Binding a short-chain dehydrogenase from a Deltaproteobacteria bacterium with a minibinder

This site posed a problem of mixed chemistry. Nonpolar side chains from helices and strands lay among charged residues and polar loops, so a binder had to cover greasy surface without stranding polar groups away from water.

Target sequence: MDLENKVALVTGAGVRIGQAVAVKMGQLGMRLVIHYHHSEEGAKQTIQRLPGKKSRHLVLQADLKDVSAIKELVHKAEKQVGPVSVLVNNAAEFFPTPLFSATEEEWDHLLALNLKAPFFLSQALGENMKSSGEGKISIW

Starting 88-residue binder: SSREKAIKFLFAIFPVIFPDYDLSEERFEELFDAMVENIGDPEKQAKLILAYLAGGKDPDKADTSKFSLEEFKQAILFQNIFMSVINQ

Predicted starting complex, target first:
Amino acid sequence: MDLENKVALVTGAGVRIGQAVAVKMGQLGMRLVIHYHHSEEGAKQTIQRLPGKKSRHLVLQADLKDVSAIKELVHKAEKQVGPVSVLVNNAAEFFPTPLFSATEEEWDHLLALNLKAPFFLSQALGENMKSSGEGKISIW
Amino acid sequence: SSREKAIKFLFAIFPVIFPDYDLSEERFEELFDAMVENIGDPEKQAKLILAYLAGGKDPDKADTSKFSLEEFKQAILFQNIFMSVINQ
């Protein structure tokens, strides 16, 4: 396979690991969709580190707990940079949740970012691949 | 070959995700092939990653208790990137 000039969508790409992965994929010749939710300044730094013209790449904000926001994110990416070939689900957060203080909201937040968002991102990208006939998706 | 291109790409990504570990290209290729053999078993793929980081290759014999939660998250992240790349 050849990933040069193909598109990678990196979720949570304004923070430490996601930022580093996005920059490395850009150095390897990919076009990047840099997703963030809260880390706008980090996302701006990520795109500044990418090689080539900044217009090759895209910075998009989305709340990945919201399925309609996920669909809009994929639609904007498809329209502006093309079909996504590689999805990096980095927006997941794992943090200690003490047994006796964990709330239902914390639990729902973890499931939404770690399970629901990757599933609906993959679904939206799979629909896009069927329409274009380009790229593959792994549901896992 | 498509396998060789995937190995080169993923080997370039590996130290970005695991900056505190030093895995030789030969050992990475072994890990890559072991992960391909276990497509459909993401838990075993993640355990293989951790076993190789620990200097072994048997996912059931590595002492994974010495890995932090963050390192486990990084193993899951790399496993997901691996699957996204090899399906291209």

Every structure and outcome here was computed, so effects on binding are presumably sensible guesses, but none was measured.

In the starting model, the binder's first helix lay against the target's N-terminus and the helical stretch around Ala20 to Leu28. Its fourth helix followed the target's Val86 to Val88 strand and the loop beyond. Each mutant was built on the reference, meaning the best design so far, and compared with it. Replacements were carried forward only when the mutant became the new reference.

1. Ile17Tyr with Asn87Glu yielded a binder predicted to grip far less firmly than the reference. Tyr17 kept the contact with target Val21 and added target Ile17. Binder Asn87 had rested against target Lys136 and hydrogen bonded to Ser138, whereas Glu87 only grazed Lys136 and Ile137. Binder Leu77 also left target Asn90. The missing hydrogen bond or the bulkier ring could have been responsible.

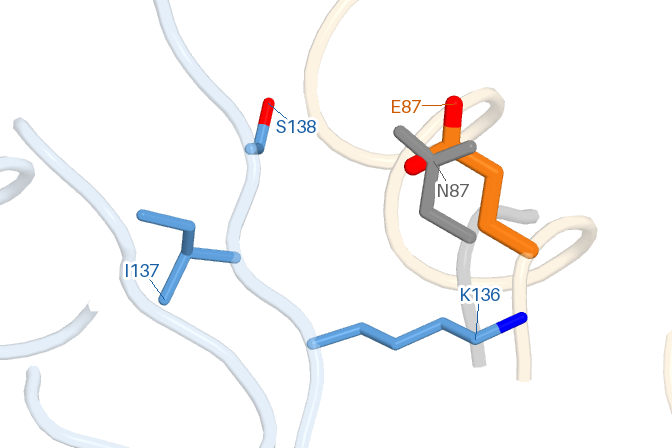
Asn87Glu beside target Lys136, Ile137 and Ser138, with the old side chain gray, the new one orange and target residues blue. Each close-up shows one of several predicted models, with close polar atoms joined by dashes; the description keeps to bonds found in a majority of the models.

2. Following Ile81Ala and Ser84Leu, the complex showed severely impaired predicted binding, and the binder could not be placed reliably. In the fourth helix, Ile81 had covered target Val88 and Ser84 had hydrogen bonded to the backbone of target Leu87. Alanine offers little nonpolar surface and leucine has no hydroxyl, so both holds on the strand were plausibly weakened.

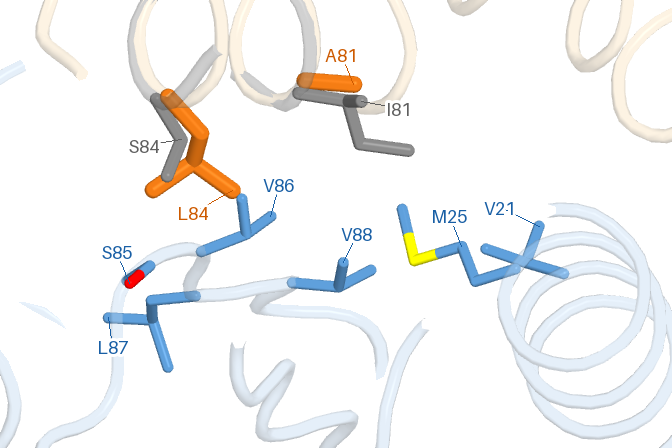
Ser84Leu and Ile81Ala laid onto the earlier pose, near target Val86, Leu87 and Val88.

3. Lys73Gln and Val85Ala modified the binder next, and its predicted affinity fell. Gln73 lay against target Phe94 as lysine had. Val85 had nestled among target Met1, Leu3 and Val86, but alanine merely brushed Met1, suggesting an underfilled hydrophobic patch. Binder Ile13 and Leu69 also lost target Met25 and Phe94, respectively.

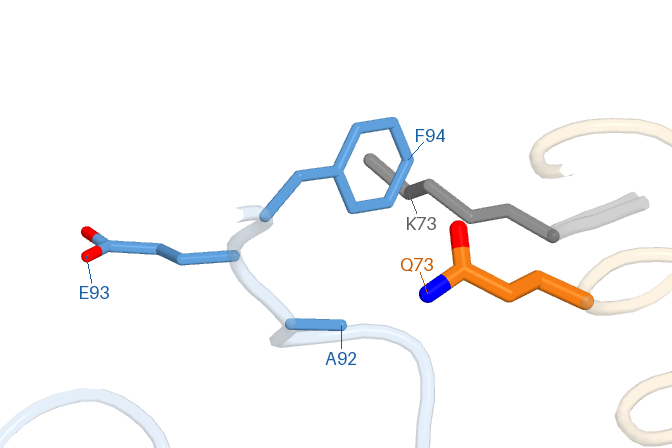
Lys73Gln near target Ala92, Glu93 and Phe94.

4. The Phe9Asn, Ile17Met mutant was a worse binder than the reference in the prediction. Phe9, in the first helix, had spanned target Leu3, Met25, Leu28 and Met30. Asn9 kept only Leu3 and gained a hydrogen bond to the Met1 backbone, probably a poor trade for a buried ring. Met17 still met target Val21, while binder Ser84 lost its hydrogen bond.

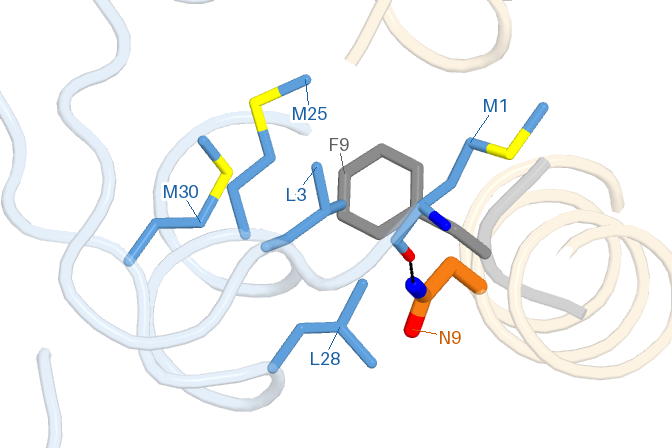
Phe9Asn among target Met1, Leu3, Met25, Leu28 and Met30.

5. With Ile13Tyr and Gln79Leu, the binder was expected to bind far less avidly, and no dependable pose emerged. Ile13 had sat against target Lys24, Met25 and Leu28, whereas Gln79 had only skimmed target Trp140. A long aromatic side chain may have been too much for the space against the target helix.

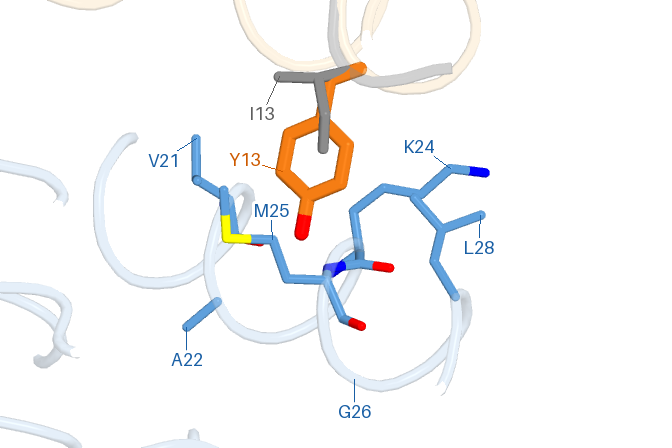
Ile13Tyr laid onto the earlier pose, near target Val21, Lys24, Met25 and Leu28.

6. Ala6Val with Ile13Thr gave a binder modelled to grip less firmly. Val6 retained alanine's contact with target Met1. Thr13 lost target Met25 and hardly reached Lys24 and Leu28. Threonine is branched like isoleucine but shorter and more polar, so it probably covered this surface poorly.

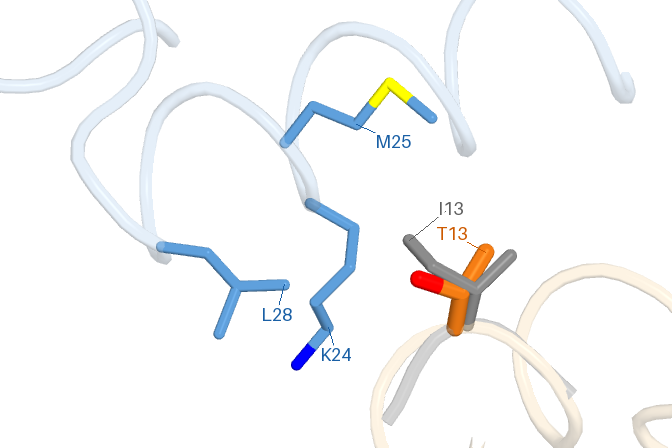
Ile13Thr beside target Lys24, Met25 and Leu28.

7. After Phe9Met and Ile81Val, predicted binding was greatly impaired. Met9 still reached target Leu3, Met25 and Leu28 but missed Met30, and Val81 stayed on target Val88. Both replacements preserved nonpolar character while giving up bulk. Looser filling may have mattered, though the contacts alone hardly explained so large a drop.

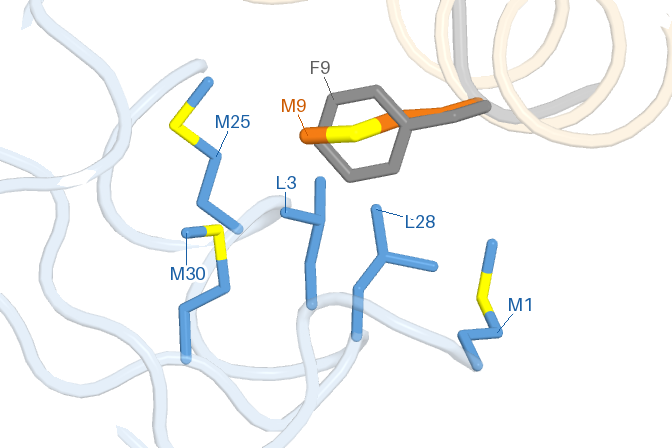
Phe9Met, with the old binder laid onto the new pose, among target Leu3, Met25, Leu28 and Met30.

8. Val16Ala and Ser84Leu were introduced together, and computed affinity fell steeply, leaving the binder's placement uncertain. Val16 had covered target Ala20, Val21 and Lys24, a span that a lone methyl group would struggle to match. Leu84 again removed the hydroxyl facing the target Leu87 backbone, so both helices probably lost support.

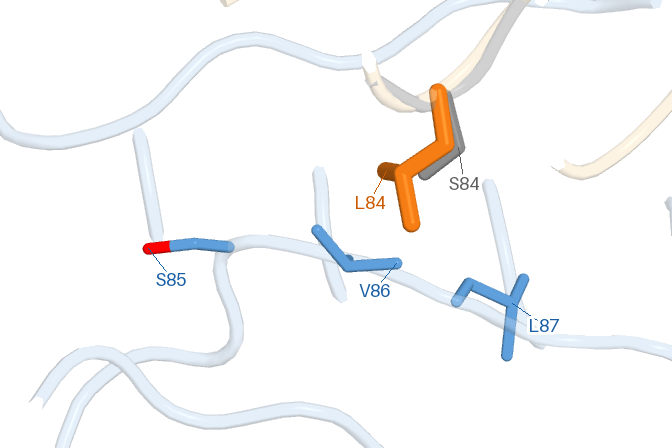
Ser84Leu laid onto the earlier pose, next to target Ser85, Val86 and Leu87.

9. The Lys5Arg, Leu69Phe mutant was predicted to be about as good a binder as the reference, which stayed in place. Arg5 kept lysine's contact with target Met1 and added a hydrogen bond to its backbone. Phe69 touched only target Phe94, where leucine had also reached Phe95. The gain and loss may have cancelled, or both may have been minor.

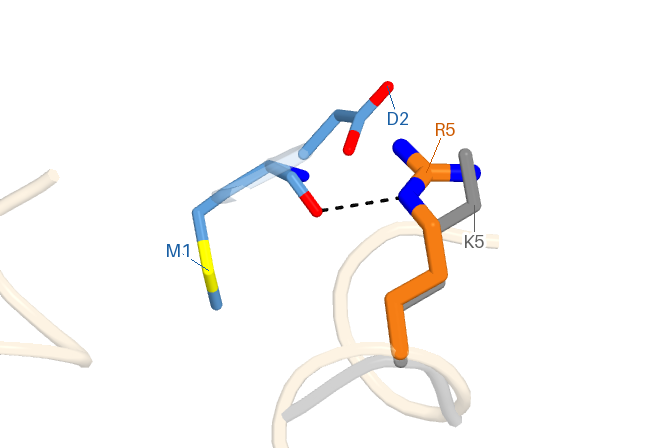
Lys5Arg beside target Met1 and Asp2.

10. With Ile17Glu and Leu77Phe, the binder was predicted to bind much less avidly and had no trustworthy pose. Binder Ile17 had leaned on target Val21, and Leu77 on target Asn90. Burying a carboxylate against valine would be costly, and the larger ring at 77 might also have crowded the target loop.

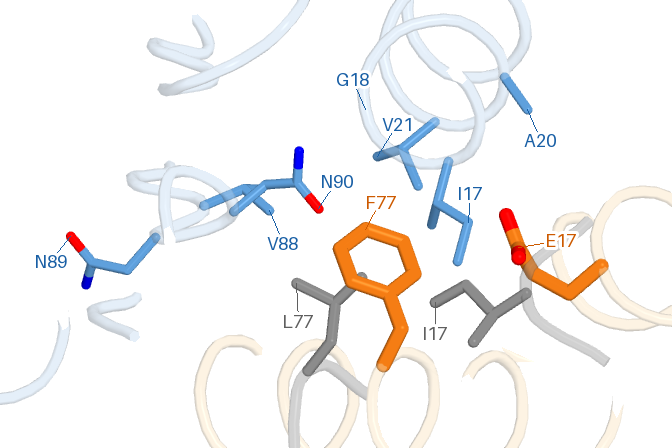
Leu77Phe and Ile17Glu near target Ile17, Val21, Val88 and Asn90.

11. Lys5Tyr with Lys73Arg yielded a binder predicted to grip more firmly, and this became the reference. Lys5 had touched only target Met1, but Tyr5 lay along Met1, Asp2 and Leu3 and hydrogen bonded to the Leu3 backbone. Arg73 gave up target Phe94 without finding a steady partner, while binder Glu70 gained a salt bridge to target Arg16. Tyrosine's combination of a broad ring and a polar tip was a plausible source of the gain, though it was not tested alone.

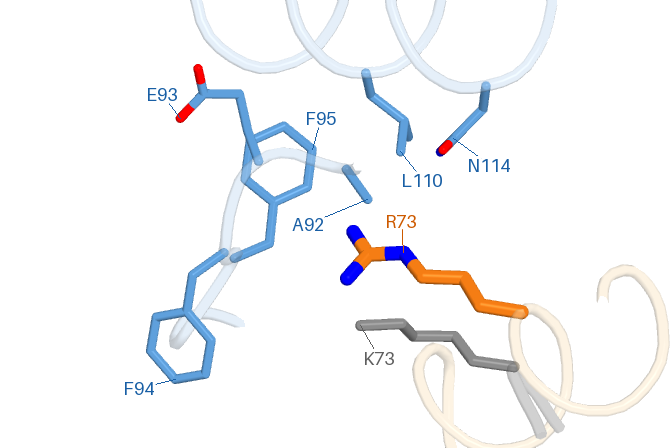
Lys73Arg near target Ala92, Glu93, Phe94 and Phe95.

12. Following Leu69Tyr and Gln88Pro, the model showed impaired binding. Tyr69 reached target Phe94, which Leu69 no longer held in this reference. The binder's terminal Gln88 had touched target Met1, Leu3 and Ser85 and hydrogen bonded to the Ser85 backbone. Proline, short and without a hydrogen bond donor, kept none of this, and binder Ala6 also lost Met1. Those losses apparently outweighed the new aromatic contact.

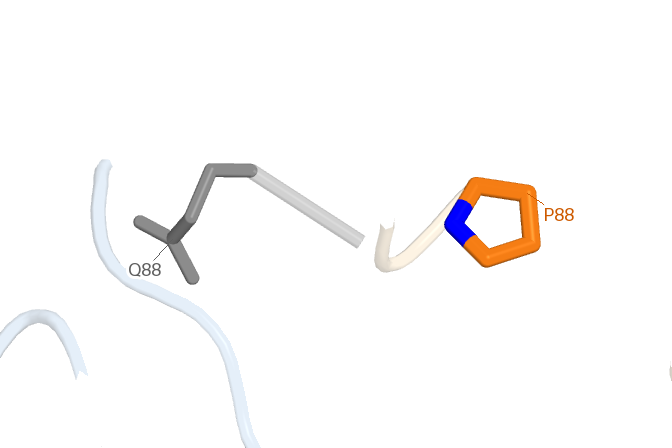
Gln88Pro, with the old binder laid onto the new pose and no target residue close enough to draw.

13. Ala12Glu and Phe72Ala came next, and predicted affinity rose, so both were carried into a new reference. Glu12 preserved alanine's contact with target Leu28 and added a salt bridge to target Lys24. Position 72 had no steady target contact before or after. Binder Ile13 lost Leu28, and the bridge from binder Glu70 to target Arg16 disappeared. The new charge pair was the most visible explanation, although Ala72 could have helped indirectly.

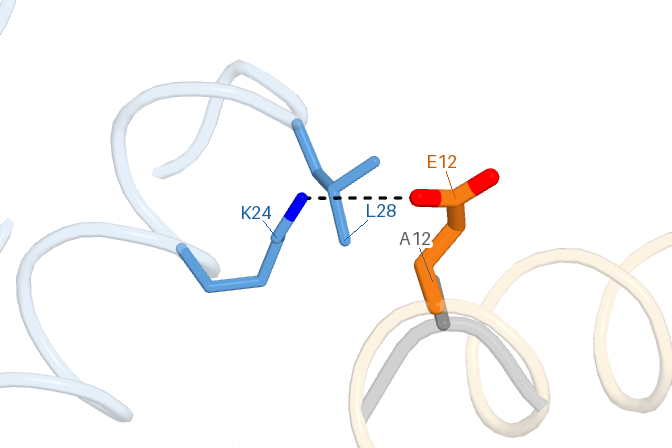
Ala12Glu beside target Lys24 and Leu28.

14. The Ile17Val, Glu70Ser mutant was computed to bind about as well as the reference and was not kept. Val17 only grazed target Ile17 and Val21, where isoleucine had pressed against Val21. Ser70 lost glutamate's faint contact with target Phe94, and binder Ile13 regained target Leu28. A slightly smaller branched side chain thus seemed tolerable at 17.

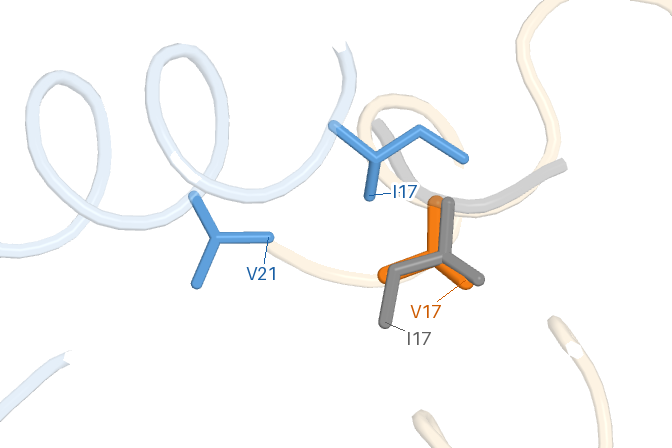
Ile17Val facing target Ile17 and Val21.

15. With Tyr5Phe and Phe9Tyr, the binder was expected to bind far less avidly. In effect, one hydroxyl moved along the first helix. Phe5 kept target Met1 and Leu3 but lost Asp2 and the backbone hydrogen bond. Tyr9 kept target Leu3 and Leu28 but lost Met25 and Met30. The hydroxyl had apparently left a place where it had a partner for a greasy one where it had none.

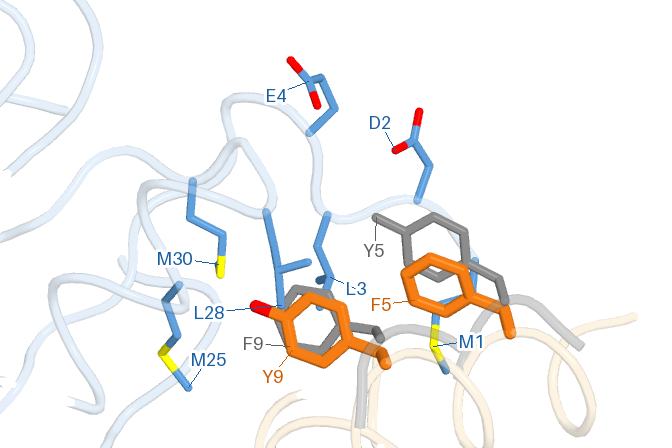
Phe9Tyr and Tyr5Phe near target Met1, Asp2, Leu3, Met25, Leu28 and Met30.

16. Tyr5Arg with Phe9His produced a binder modelled to grip much less firmly. Arg5 only brushed target Met1 and Asp2, without tyrosine's hold on Leu3. His9 retained target Leu3 and Leu28 but missed both Met25 and Met30, suggesting that a smaller, polar ring could not stand in for phenylalanine. Binder Ser84 also lost its hydrogen bond.

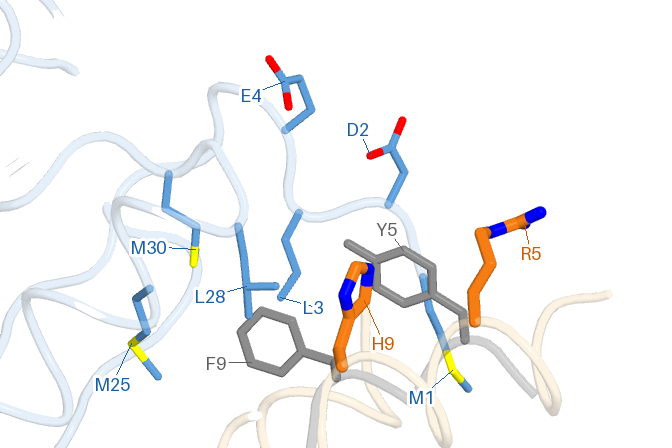
Phe9His and Tyr5Arg near target Met1, Asp2, Leu3, Met25, Leu28 and Met30.

17. After Phe9Thr and Ile13Glu, predicted binding was badly impaired, and the model settled on no convincing arrangement. Phe9 and Ile13 had shared target Met25, with the ring also covering Leu3, Leu28 and Met30. A small alcohol and a carboxylate presumably stripped this hydrophobic center, despite the positive target Lys24 beside position 13.

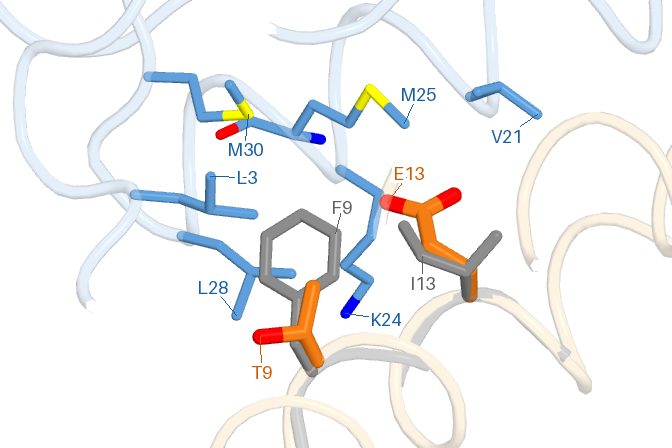
Phe9Thr and Ile13Glu laid onto the earlier pose, near target Leu3, Lys24, Met25, Leu28 and Met30.

18. Val16Ala and Ser84Leu were tried again on the newer reference, and predicted affinity dropped sharply, with no reliable pose. Val16 had still been covering target Ala20, Val21 and Lys24, and Ser84 still bonding to the target Leu87 backbone. The replacements gained since mutant 8 evidently could not compensate for changing both.

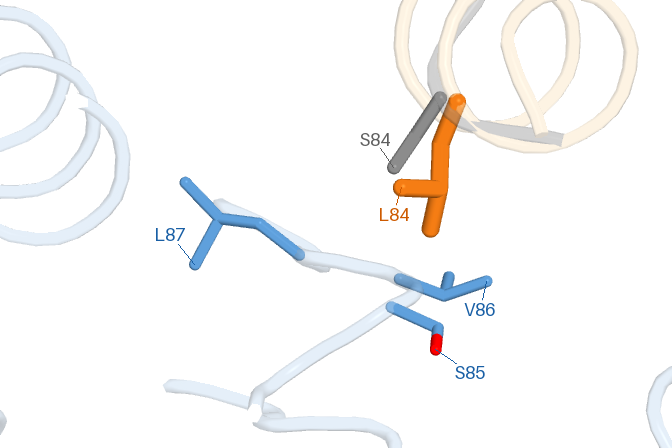
Ser84Leu laid onto the earlier pose, beside target Ser85, Val86 and Leu87.

19. The Ile13Trp, Val16Ile mutant was a worse predicted binder than the reference. Ile16 kept valine's partners, while Trp13 extended beyond target Lys24 and Met25 to Val21, Leu28 and Trp140. However, the pose shifted, and binder Tyr5 lost target Asp2 and Leu3, its hydrogen bond moving to the Met1 backbone. The extra bulk probably displaced the helix, so wider local contact came at a price elsewhere.

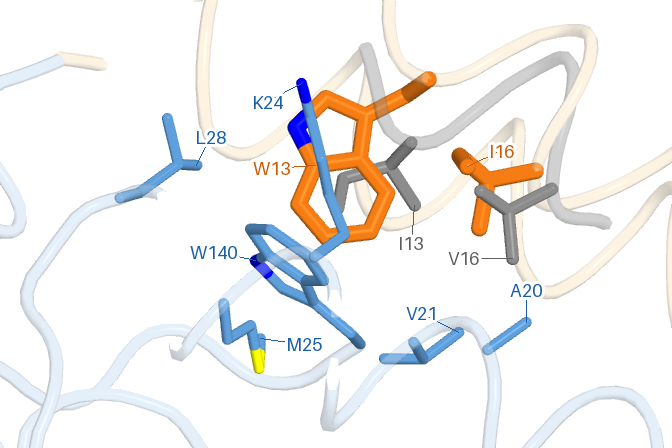
Ile13Trp and Val16Ile against target Ala20, Val21, Lys24, Met25, Leu28 and Trp140.

The best design overall was mutant 13, carrying Lys5Tyr, Ala12Glu, Phe72Ala and Lys73Arg. It was predicted to bind far better than the start, with a confidently modelled interface. In that final model, binder Arg73 hydrogen bonded to target Asn90 and touched Ala92, contacts not seen when it was introduced.

Final sequence: SSREYAIKFLFEIFPVIFPDYDLSEERFEELFDAMVENIGDPEKQAKLILAYLAGGKDPDKADTSKFSLEEARQAILFQNIFMSVINQ

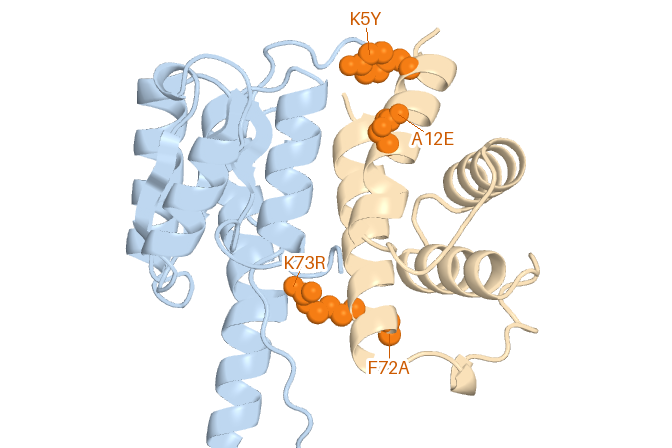
The whole final complex, with the target pale blue, the binder pale orange and side chains that differ from the start as orange spheres.

Because replacements came in pairs, the preferences at individual positions remain inferences. On the binder's first helix, the predictions favored a closely fitted nonpolar center: Phe9 against target Leu3, Met25, Leu28 and Met30, Ile13 against Lys24 and Met25, and medium branched side chains at 16 and 17 against Val21. Around that center they favored polar groups with definite partners, namely Tyr5 reaching the target Leu3 backbone and Glu12 pairing with target Lys24. Along the target strand, they favored keeping binder Ile81 and Val85 for nonpolar cover, and Ser84 and Gln88 for backbone hydrogen bonds. Asn87 was also retained, although its hydrogen bond was absent from the final model.

The predictions argued against smaller or more polar residues at binder positions 9 and 13, large aromatics at 13, and tyrosine or glutamate at 17. They also disfavored alanine at 16, 81 or 85, leucine at 84 and proline at 88. Overall, they favored preserving the fit of the hydrophobic center and adding hydrogen bonds and charge pairs at its rim.